Side-chain replacements in an antibody Fv against TonB

The target is the energy transducer TonB from Pseudomonadota, possibly a single domain of it: METDLQGGGGIGIGGGGAGDERRSWYSRMISRQLEDELKRAKRLQGKDYRVVAQIWFGPTGAVSRVQLDKGTGDVELDEALRQEIMQVTLREVLPGDIPQPVRLRVVSR

The starting antibody Fv is: VH: EVQLQQFGAELVKPGASVKISCKASGYTFTDYHMDWVKQSHGKSLEWIGDIQPDKGTTVYNQKFKGKATLTVDKSSSTAYMELRSLTSEDTAIYYCARLNMGALAHWGQGTSVTVSS VL: DIVMTQSPSSLSVSAGEKVTMSCKSSQSLDDKNGYPNDLAWYQQKPGQPPKLLISGVSTRQSGVPDRFTGSGSGTDFTLTISSVQAEDLAVYYCQNSDRDNVTFGAGTKLELK

Structure prediction before any mutation:
């Protein structure tokens, strides 16, 4: 599974300087936790998917909203993806200056 | 300035419980996890667990489940750790530390807990 | 659990010498995308709490002298002090900061000859 934190435009974190390291760190945190949740989800095991998800995080780090940019072509798989992403709670609270929604590529492996 | 205030020493008897505090200042208390770390004399550091102060959600090192209980009081910006059923193995210095981006950049001064029969 | 093994357990050096100390993990700290997990180094002087020196394997914290250098990947990490000064005498701990596996090494004590 590959995931990227998107900030400022396109996939991933843009910009230079100290802010880039910080956004890169949060991108890796979110990606790892999302990957772990989806890997554990039995209903996703053995499925092929490649989607971009928009994810909103609440002030406690729990996911509050999920939208897929385009589905997988399988409505049941799309709903399963959304529901499993909704189960994620970040290990560390996401700072308010990280842009939301966070846009991530979600790819099966 | 981020400060984590702990008080110096507790002398307790085996079998008792102790509750130690960590008062935070200089930042928004509910925005950061608070971690707790044990250091026994002449030994390394052991992570006990952390608490997310806004919701009170805790994660514990499995070794410390049943031994330690982490709580917060949001109104006083104070984190607490209770250690129960104390034995000589619990004699240590206990630190609170604020988690930021995967590392513990701010530490309290530590509370020394001595369990003596 | 990931075990963090530090070596040597102690070092005795003269001021101005270069010091290298090792931290090895029992499993790779790289994630499945090839990015290293955050590996941190702490300095602890007697009677004081630990002080964070380095996060993310190699990122020096504000106020940490540039004589301190962290490096490594996979299972092998090092802390180097290019020219030891008297104030560097302490115990140094590494930490695996992966979210599910927070563990510390046993420490390397740095002493002056």
């Amino acid at each position: 599974m590959e995931t990227d934190l998107q900030g400022g435009g396109g996939i991933g974190i843009g910009g230079g300087g100290a802010g880039d390291e910080r956004r890169s760190w949060y991108s890796r945190m979110i990606s790892r936790q999302l990957e772990d949740e989806l890997k554990r989800a039995k209903r996703l095991q053995g499925k092929d998917y490649r989607v971009v998800a928009q994810i909103w995080f609440g002030p406690t780090g729990a996911v509050s909203r999920v939208q897929l940019d385009k589905g997988t072509g399988d409505v049941e798989l799309d709903e399963a993806l959304r529901q499993e992403i909704m189960q994620v709670t970040l290990r560390e609270v996401l700072p308010g200056d990280i842009p939301q929604p966070v846009r991530l590529r979600v790819v099966s492996r | 300035e981020v400060q984590l205030q702990q008080f110096g020493a507790e002398l307790v008897k085996p079998g008792a419980s102790v509750k130690i505090s960590c008062k935070a200042s200089g930042y928004t208390f509910t925005d950061y996890h608070m971690d707790w770390v044990k250091q026994s004399h002449g030994k390394s550091l052991e992570w006990i667990g952390d608490i997310q102060p806004d919701k009170g959600t805790t994660v514990y090192n499995q070794k410390f489940k049943g031994k330690a209980t982490l709580t917060v009081d949001k109104s006083s910006s104070t984190a607490y750790m209770e250690l129960r059923s104390l034995t000589s193995e619990d004699t240590a210095i206990y630190y609170c530390a604020r988690l930021n981006m995967g590392a513990l950049a701010h530490w309290g001064q530590g509370t020394s807990v001595t369990v003596s029969s | 659990d990931i075990v963090m093994t530090q070596s040597p357990s102690s070092l005795s050096v003269s001021a101005g010498e270069k010091v290298t100390m090792s931290c090895k993990s029992s499993q790779s700290l790289d994630d499945k995308n090839g990015y290293p997990n955050d590996l941190a180094w702490y300095q602890q002087k007697p009677g004081q709490p630990p002080k964070l020196l380095i996060s993310g394997v190699s990122t020096r914290q504000s106020g940490v002298p540039d004589r301190f250098t962290g490096s490594g990947s996979g299972t092998d990490f090092t802390l180097t002090i290019s020219s030891v000064q008297a104030e560097d005498l302490a115990v140094y701990y590494c930490q695996n900061s992966d979210r599910d596996n927070v563990t510390f090494g046993a420490g390397t004590k740095l002493e002056l000859k």

The site on TonB combines a helical stretch, including R22, W25, Y26 and R32, with loops around T60 and R91 to V93. Antibody residues are marked HC (heavy chain) or LC (light chain), and unmarked residues belong to the target. Numbering is sequential along each chain and follows no antibody scheme.

All the structures and outcomes here are computed predictions, and none has been checked by experiment. Each step modifies the best design so far, called the reference, and is compared with it.

Step 1. HC V59, in CDR-H2, has no lasting contact with the target. What does HC V59→P do?

Prediction: The replacement is predicted to strengthen binding greatly, and it enters the reference. The proline makes no lasting contact at this stage either, but the interface shifts elsewhere. HC D31 now rests on P95 and hydrogen-bonds to the G96 backbone, HC D54 meets target P59, and LC D38 lets go of W25. The benefit is probably indirect, perhaps because proline restricts the backbone and changes how the Fv sits.

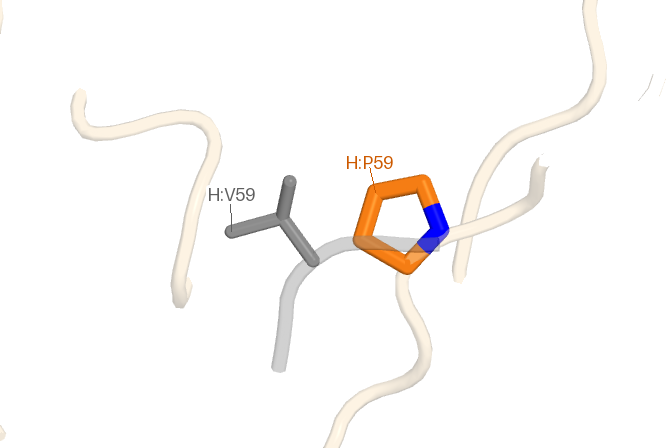
HC V59→P, with no target residue near enough to draw; close-ups show the old side chain in gray, the new one in orange and target residues in blue. Here and below, any dashes link polar atoms that lie close in one sampled model; the text follows the consensus of the predictions, so the two can differ.

Step 2. HC N100, in CDR-H3, only grazes Y26 and E92. How does HC N100→D fare?

Prediction: This design is predicted to bind better and becomes the reference. The aspartate forms a salt bridge with R22 and a hydrogen bond with Y26. It is about the size of asparagine, so the gain likely comes from placing a negative charge beside the arginine.

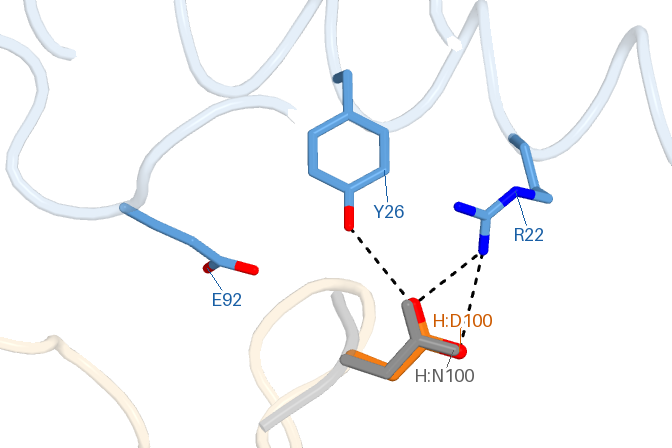
HC N100→D with target R22, Y26 and E92.

Step 3. HC G102, in CDR-H3, hydrogen-bonds to E92 through its backbone. What follows from HC G102→Q?

Prediction: Binding is predicted to stay about the same, so the reference stands. Glutamine keeps the backbone bond and lies against W25, and LC Y35 gains contact with R32. However, HC D100 now sits near the similarly charged E92, and HC T58 loses its hold on R91. These gains and losses may cancel.

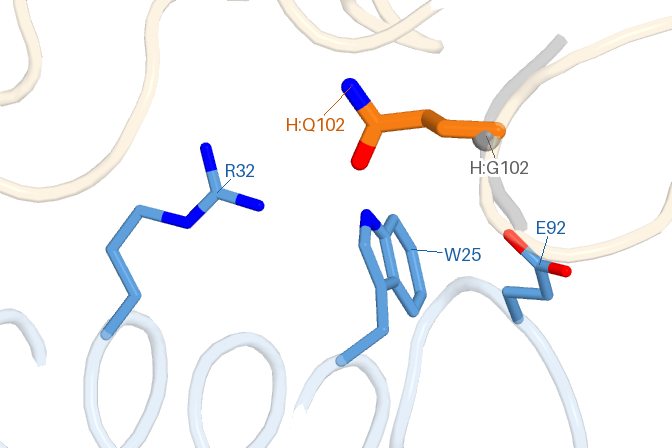
HC G102→Q with target W25, R32 and E92.

Step 4. HC D31, in CDR-H1, touches P95 and bonds to the G96 backbone, while HC G102 bonds to E92. LC R99, in CDR-L3, lies against R91 despite their like charges and makes a backbone hydrogen bond to it. What happens with HC D31→P, HC G102→S and LC R99→M together?

Prediction: The combination is predicted to weaken binding severely and is dropped. The Fv cannot be placed reliably on the target, so there are no new contacts to interpret, and no single replacement can be blamed.

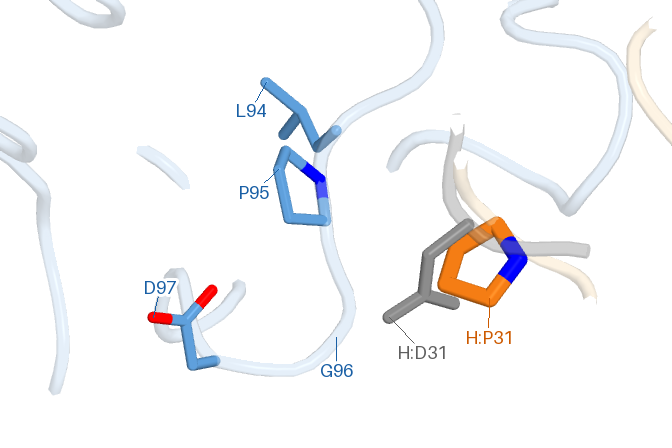
HC D31→P with target L94, P95, G96 and D97.

Step 5. HC D54, in CDR-H2, rests on target P59, HC G102 bonds to E92, and LC N33, in CDR-L1, just brushes E35. What is the joint effect of HC D54→I, HC G102→Q and LC N33→R?

Prediction: Together they are predicted to strengthen binding, and all three are carried forward. LC R33 lies along E35 and forms a salt bridge with it, HC I54 offers target P59 a nonpolar partner, and HC Q102 adds contact with W25 while keeping its backbone bond. The surrounding shifts from step 3 recur. Since the glutamine alone makes little difference, the new charge pair or the isoleucine may be responsible, but neither is tested separately.

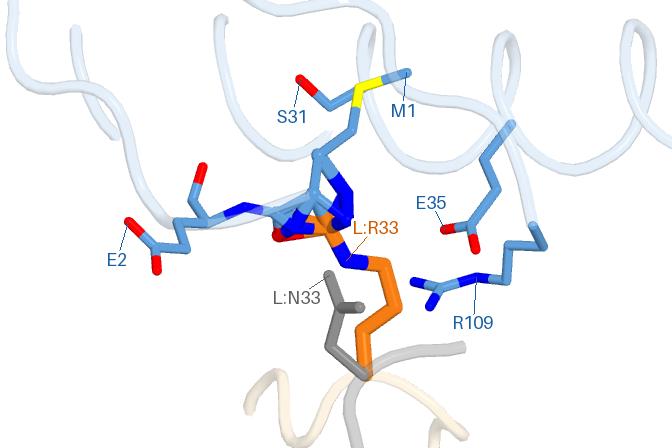
LC N33→R with target M1, E2, S31, E35 and R109.

Step 6. HC M101, in CDR-H3, nestles against R22, W25 and Y26, and its backbone bonds to Y26 and E92. What comes of HC M101→G?

Prediction: The variant is predicted to bind far worse, and methionine stays. No dependable bound arrangement emerges. Glycine removes the flexible, nonpolar side chain that covers this aromatic patch, and it may also loosen the loop that supplies the backbone bonds.

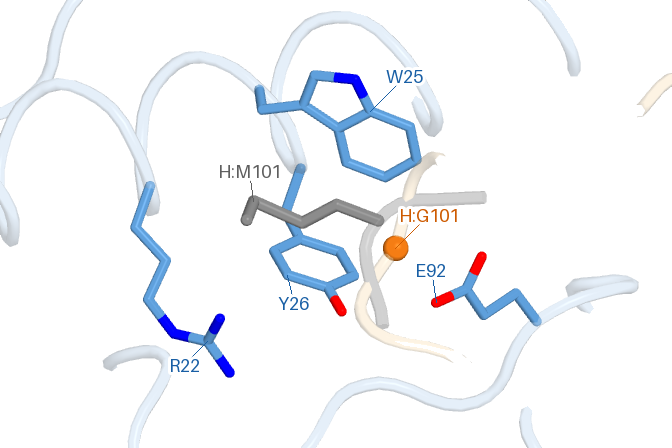
HC M101→G, laid onto the earlier design's pose, with target R22, W25, Y26 and E92.

Step 7. LC D38, in CDR-L1, forms a salt bridge with R32 in the reference. How does LC D38→V affect binding?

Prediction: It is predicted to weaken binding and is not kept. Valine finds no stable partner on the target, and HC K55 also loses its bond to the R91 backbone. The likeliest cost is the missing charge pair, which a nonpolar side chain cannot supply.

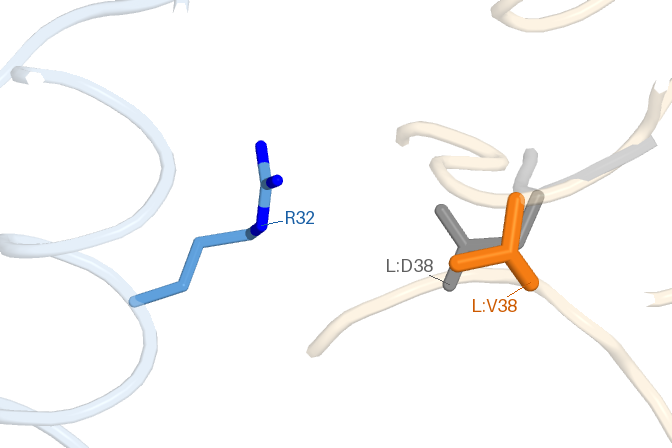
LC D38→V with target R32.

Step 8. HC K55, in CDR-H2, lies across T60 and V93 and hydrogen-bonds to the backbone of L90 and R91. What does HC K55→Y change?

Prediction: The tyrosine version is predicted to bind worse, so lysine remains. Tyrosine touches only T60, and new contacts of HC H33 with V93 and HC I54 with T60 do not appear to compensate. Lysine probably suits this spot because its slender chain can follow the surface and bring an amino group to the backbone carbonyls.

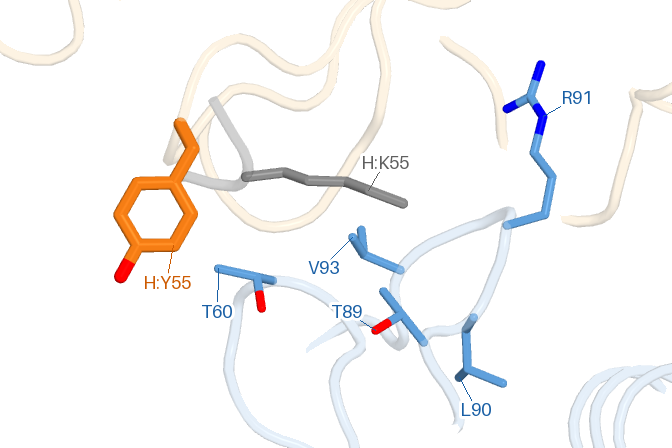
HC K55→Y with target T60, T89, L90, R91 and V93.

Step 9. HC I54 touches target P59, HC K55 holds the contacts just described, and LC Y35, in CDR-L1, leans on R28 and R32. How do HC I54→Y, HC K55→H and LC Y35→H fare as a set?

Prediction: The set is predicted to weaken binding, leaving the reference unchanged. HC Y54 still meets target P59, but HC H55 keeps only T60, LC H35 has no persistent contact, and LC D31 loses its salt bridge with R32. The loss of the lysine's bonds to the target backbone echoes step 8 and may contribute, though the effects cannot be separated.

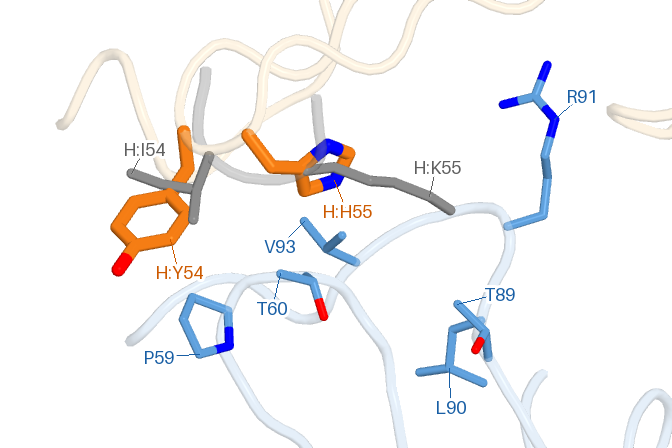
HC K55→H and HC I54→Y with target P59, T60, T89, L90, R91 and V93.

Step 10. LC D31, in CDR-L1, makes a salt bridge with R32. What results from LC D31→E?

Prediction: Predicted binding is essentially unchanged, and the reference keeps aspartate. The longer glutamate holds no consistent contact with the target. This suggests that the salt bridge here is dispensable, perhaps because LC D38 also pairs with R32.

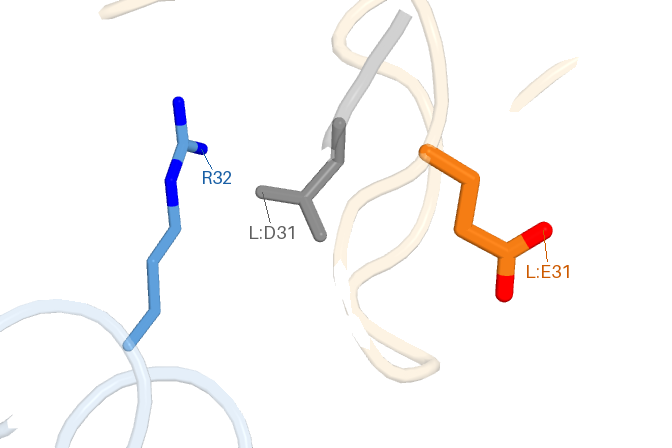
LC D31→E with target R32.

Step 11. HC L99, in CDR-H3, sits against E92. What is the effect of HC L99→S?

Prediction: Serine is predicted to weaken binding sharply and is set aside. It makes no lasting contact, HC H33 loses its bonds to the R91 and V93 backbone, and HC K55 loses its bond to R91. New contacts appear, including a salt bridge between LC R99 and E92, but seem not to make up the loss. The leucine's bulk may hold this target loop in position for its other partners.

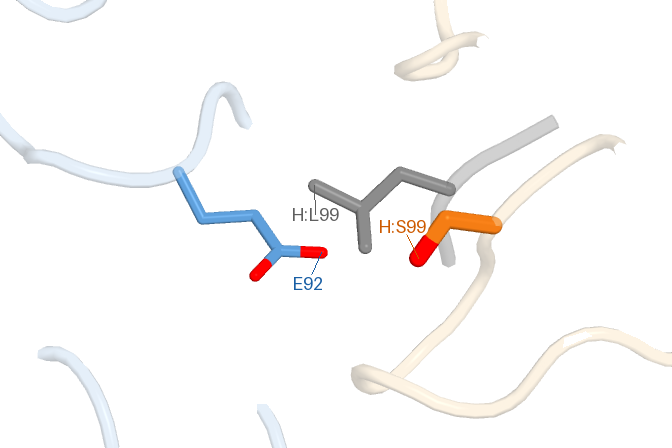
HC L99→S with target E92.

Step 12. HC H33, in CDR-H1, touches E92 and hydrogen-bonds to the backbone of R91 and V93. Where does HC H33→F lead?

Prediction: This design is predicted to bind much worse, so histidine is retained. Phenylalanine only skims R91 and E92. HC L99 also parts from E92, and HC M101 loses its backbone bonds to Y26 and E92. An aromatic ring alone is apparently insufficient, probably because the hydrogen bonds need histidine's ring nitrogens.

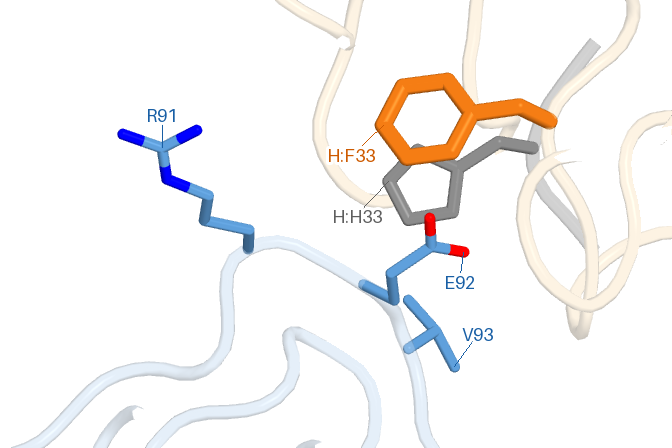
HC H33→F with target R91, E92 and V93.

Step 13. HC Q102 lies against W25 and bonds to E92 through its backbone. How does HC Q102→L compare?

Prediction: Leucine is predicted to weaken binding greatly and is not adopted. It still touches W25, but the backbone bond to E92 disappears, as does the bond from HC K55 to R91. Glycine and glutamine both keep the E92 bond and perform alike, so backbone placement may matter more here than contact with W25. The branched leucine could disturb that placement.

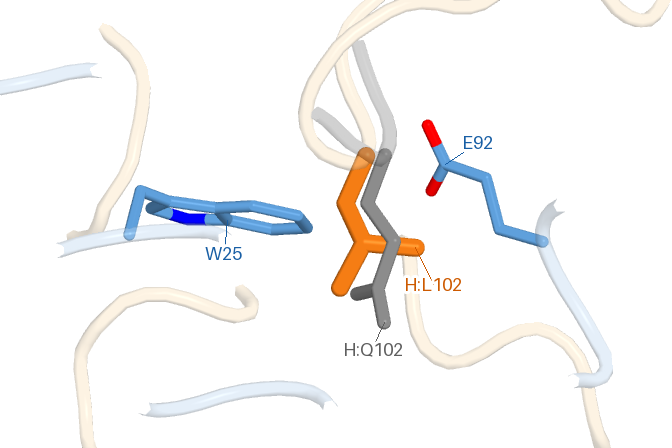
HC Q102→L with target W25 and E92.

Step 14. HC Y32, in CDR-H1, rests against P95. What happens with HC Y32→S?

Prediction: With serine the Fv is predicted to bind far worse, and tyrosine stays. The P95 contact is lost, and HC R98 ends up near R22, another positive charge. Aromatic rings fit well against proline, so losing that pairing is a plausible cause, with repulsion possibly adding to it.

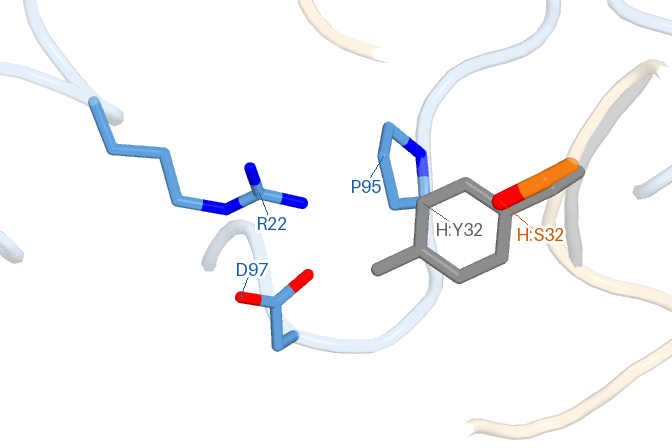
HC Y32→S with target R22, P95 and D97.

Step 15. LC K32, in CDR-L1, has no persistent target contact in the reference. What does LC K32→N do?

Prediction: The variant is predicted to bind about equally well, and the reference is kept. Asparagine lightly brushes K39, LC D31 settles against R32, and LC Y35 leaves R28. The position seems peripheral, which would explain why it tolerates the change.

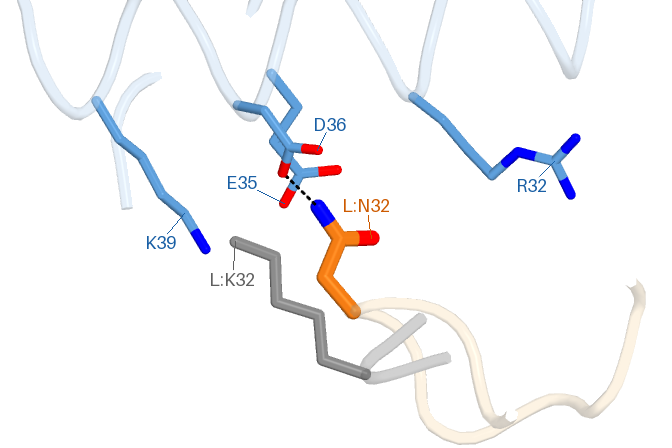
LC K32→N with target R32, E35, D36 and K39.

The best design overall is the reference from step 5, which is predicted to bind far better than the start and has a confidently modelled interface. It carries HC D54→I, HC V59→P, HC N100→D, HC G102→Q and LC N33→R.

Its sequence is: VH: EVQLQQFGAELVKPGASVKISCKASGYTFTDYHMDWVKQSHGKSLEWIGDIQPIKGTTPYNQKFKGKATLTVDKSSSTAYMELRSLTSEDTAIYYCARLDMQALAHWGQGTSVTVSS VL: DIVMTQSPSSLSVSAGEKVTMSCKSSQSLDDKRGYPNDLAWYQQKPGQPPKLLISGVSTRQSGVPDRFTGSGSGTDFTLTISSVQAEDLAVYYCQNSDRDNVTFGAGTKLELK

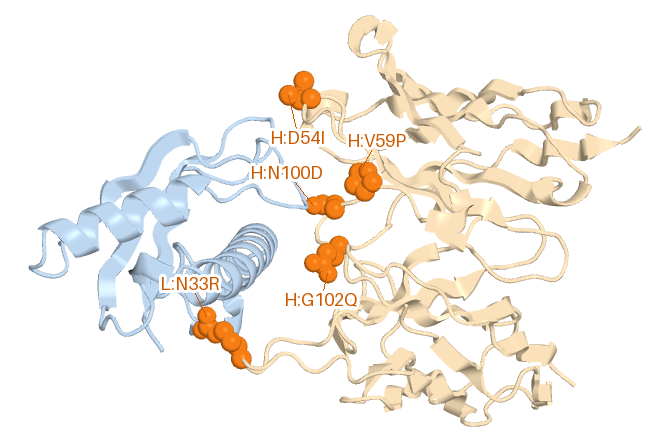
The whole final complex, with the target in pale blue, the binder in pale orange and the side chains that differ from the start as orange spheres.

On TonB's loops, the predictions favor hydrogen bonds to the backbone of L90, R91 and V93, supplied by histidine at HC 33 and lysine at HC 55. They also favor leucine's bulk at HC 99 against E92 and tyrosine's ring at HC 32 against P95. Proline is preferred at HC 59, probably for its effect on shape, although it also touches R91 in the final model.

On the helix, the predictions favor methionine at HC 101 over W25 and Y26, with acidic side chains at HC 100 and LC 38 facing R22 and R32. Arginine at LC 33 and isoleucine at HC 54 have support only as part of a combination. HC 102 does best with a residue that preserves its backbone bond to E92, as glycine and glutamine do, while LC 31 and LC 32 tolerate the replacements tried. The models argue against shrinking HC Y32, HC L99 or HC M101, putting leucine at HC 102 or valine at LC 38, and exchanging the side chains that bond to the target backbone for rings that fail to make those bonds.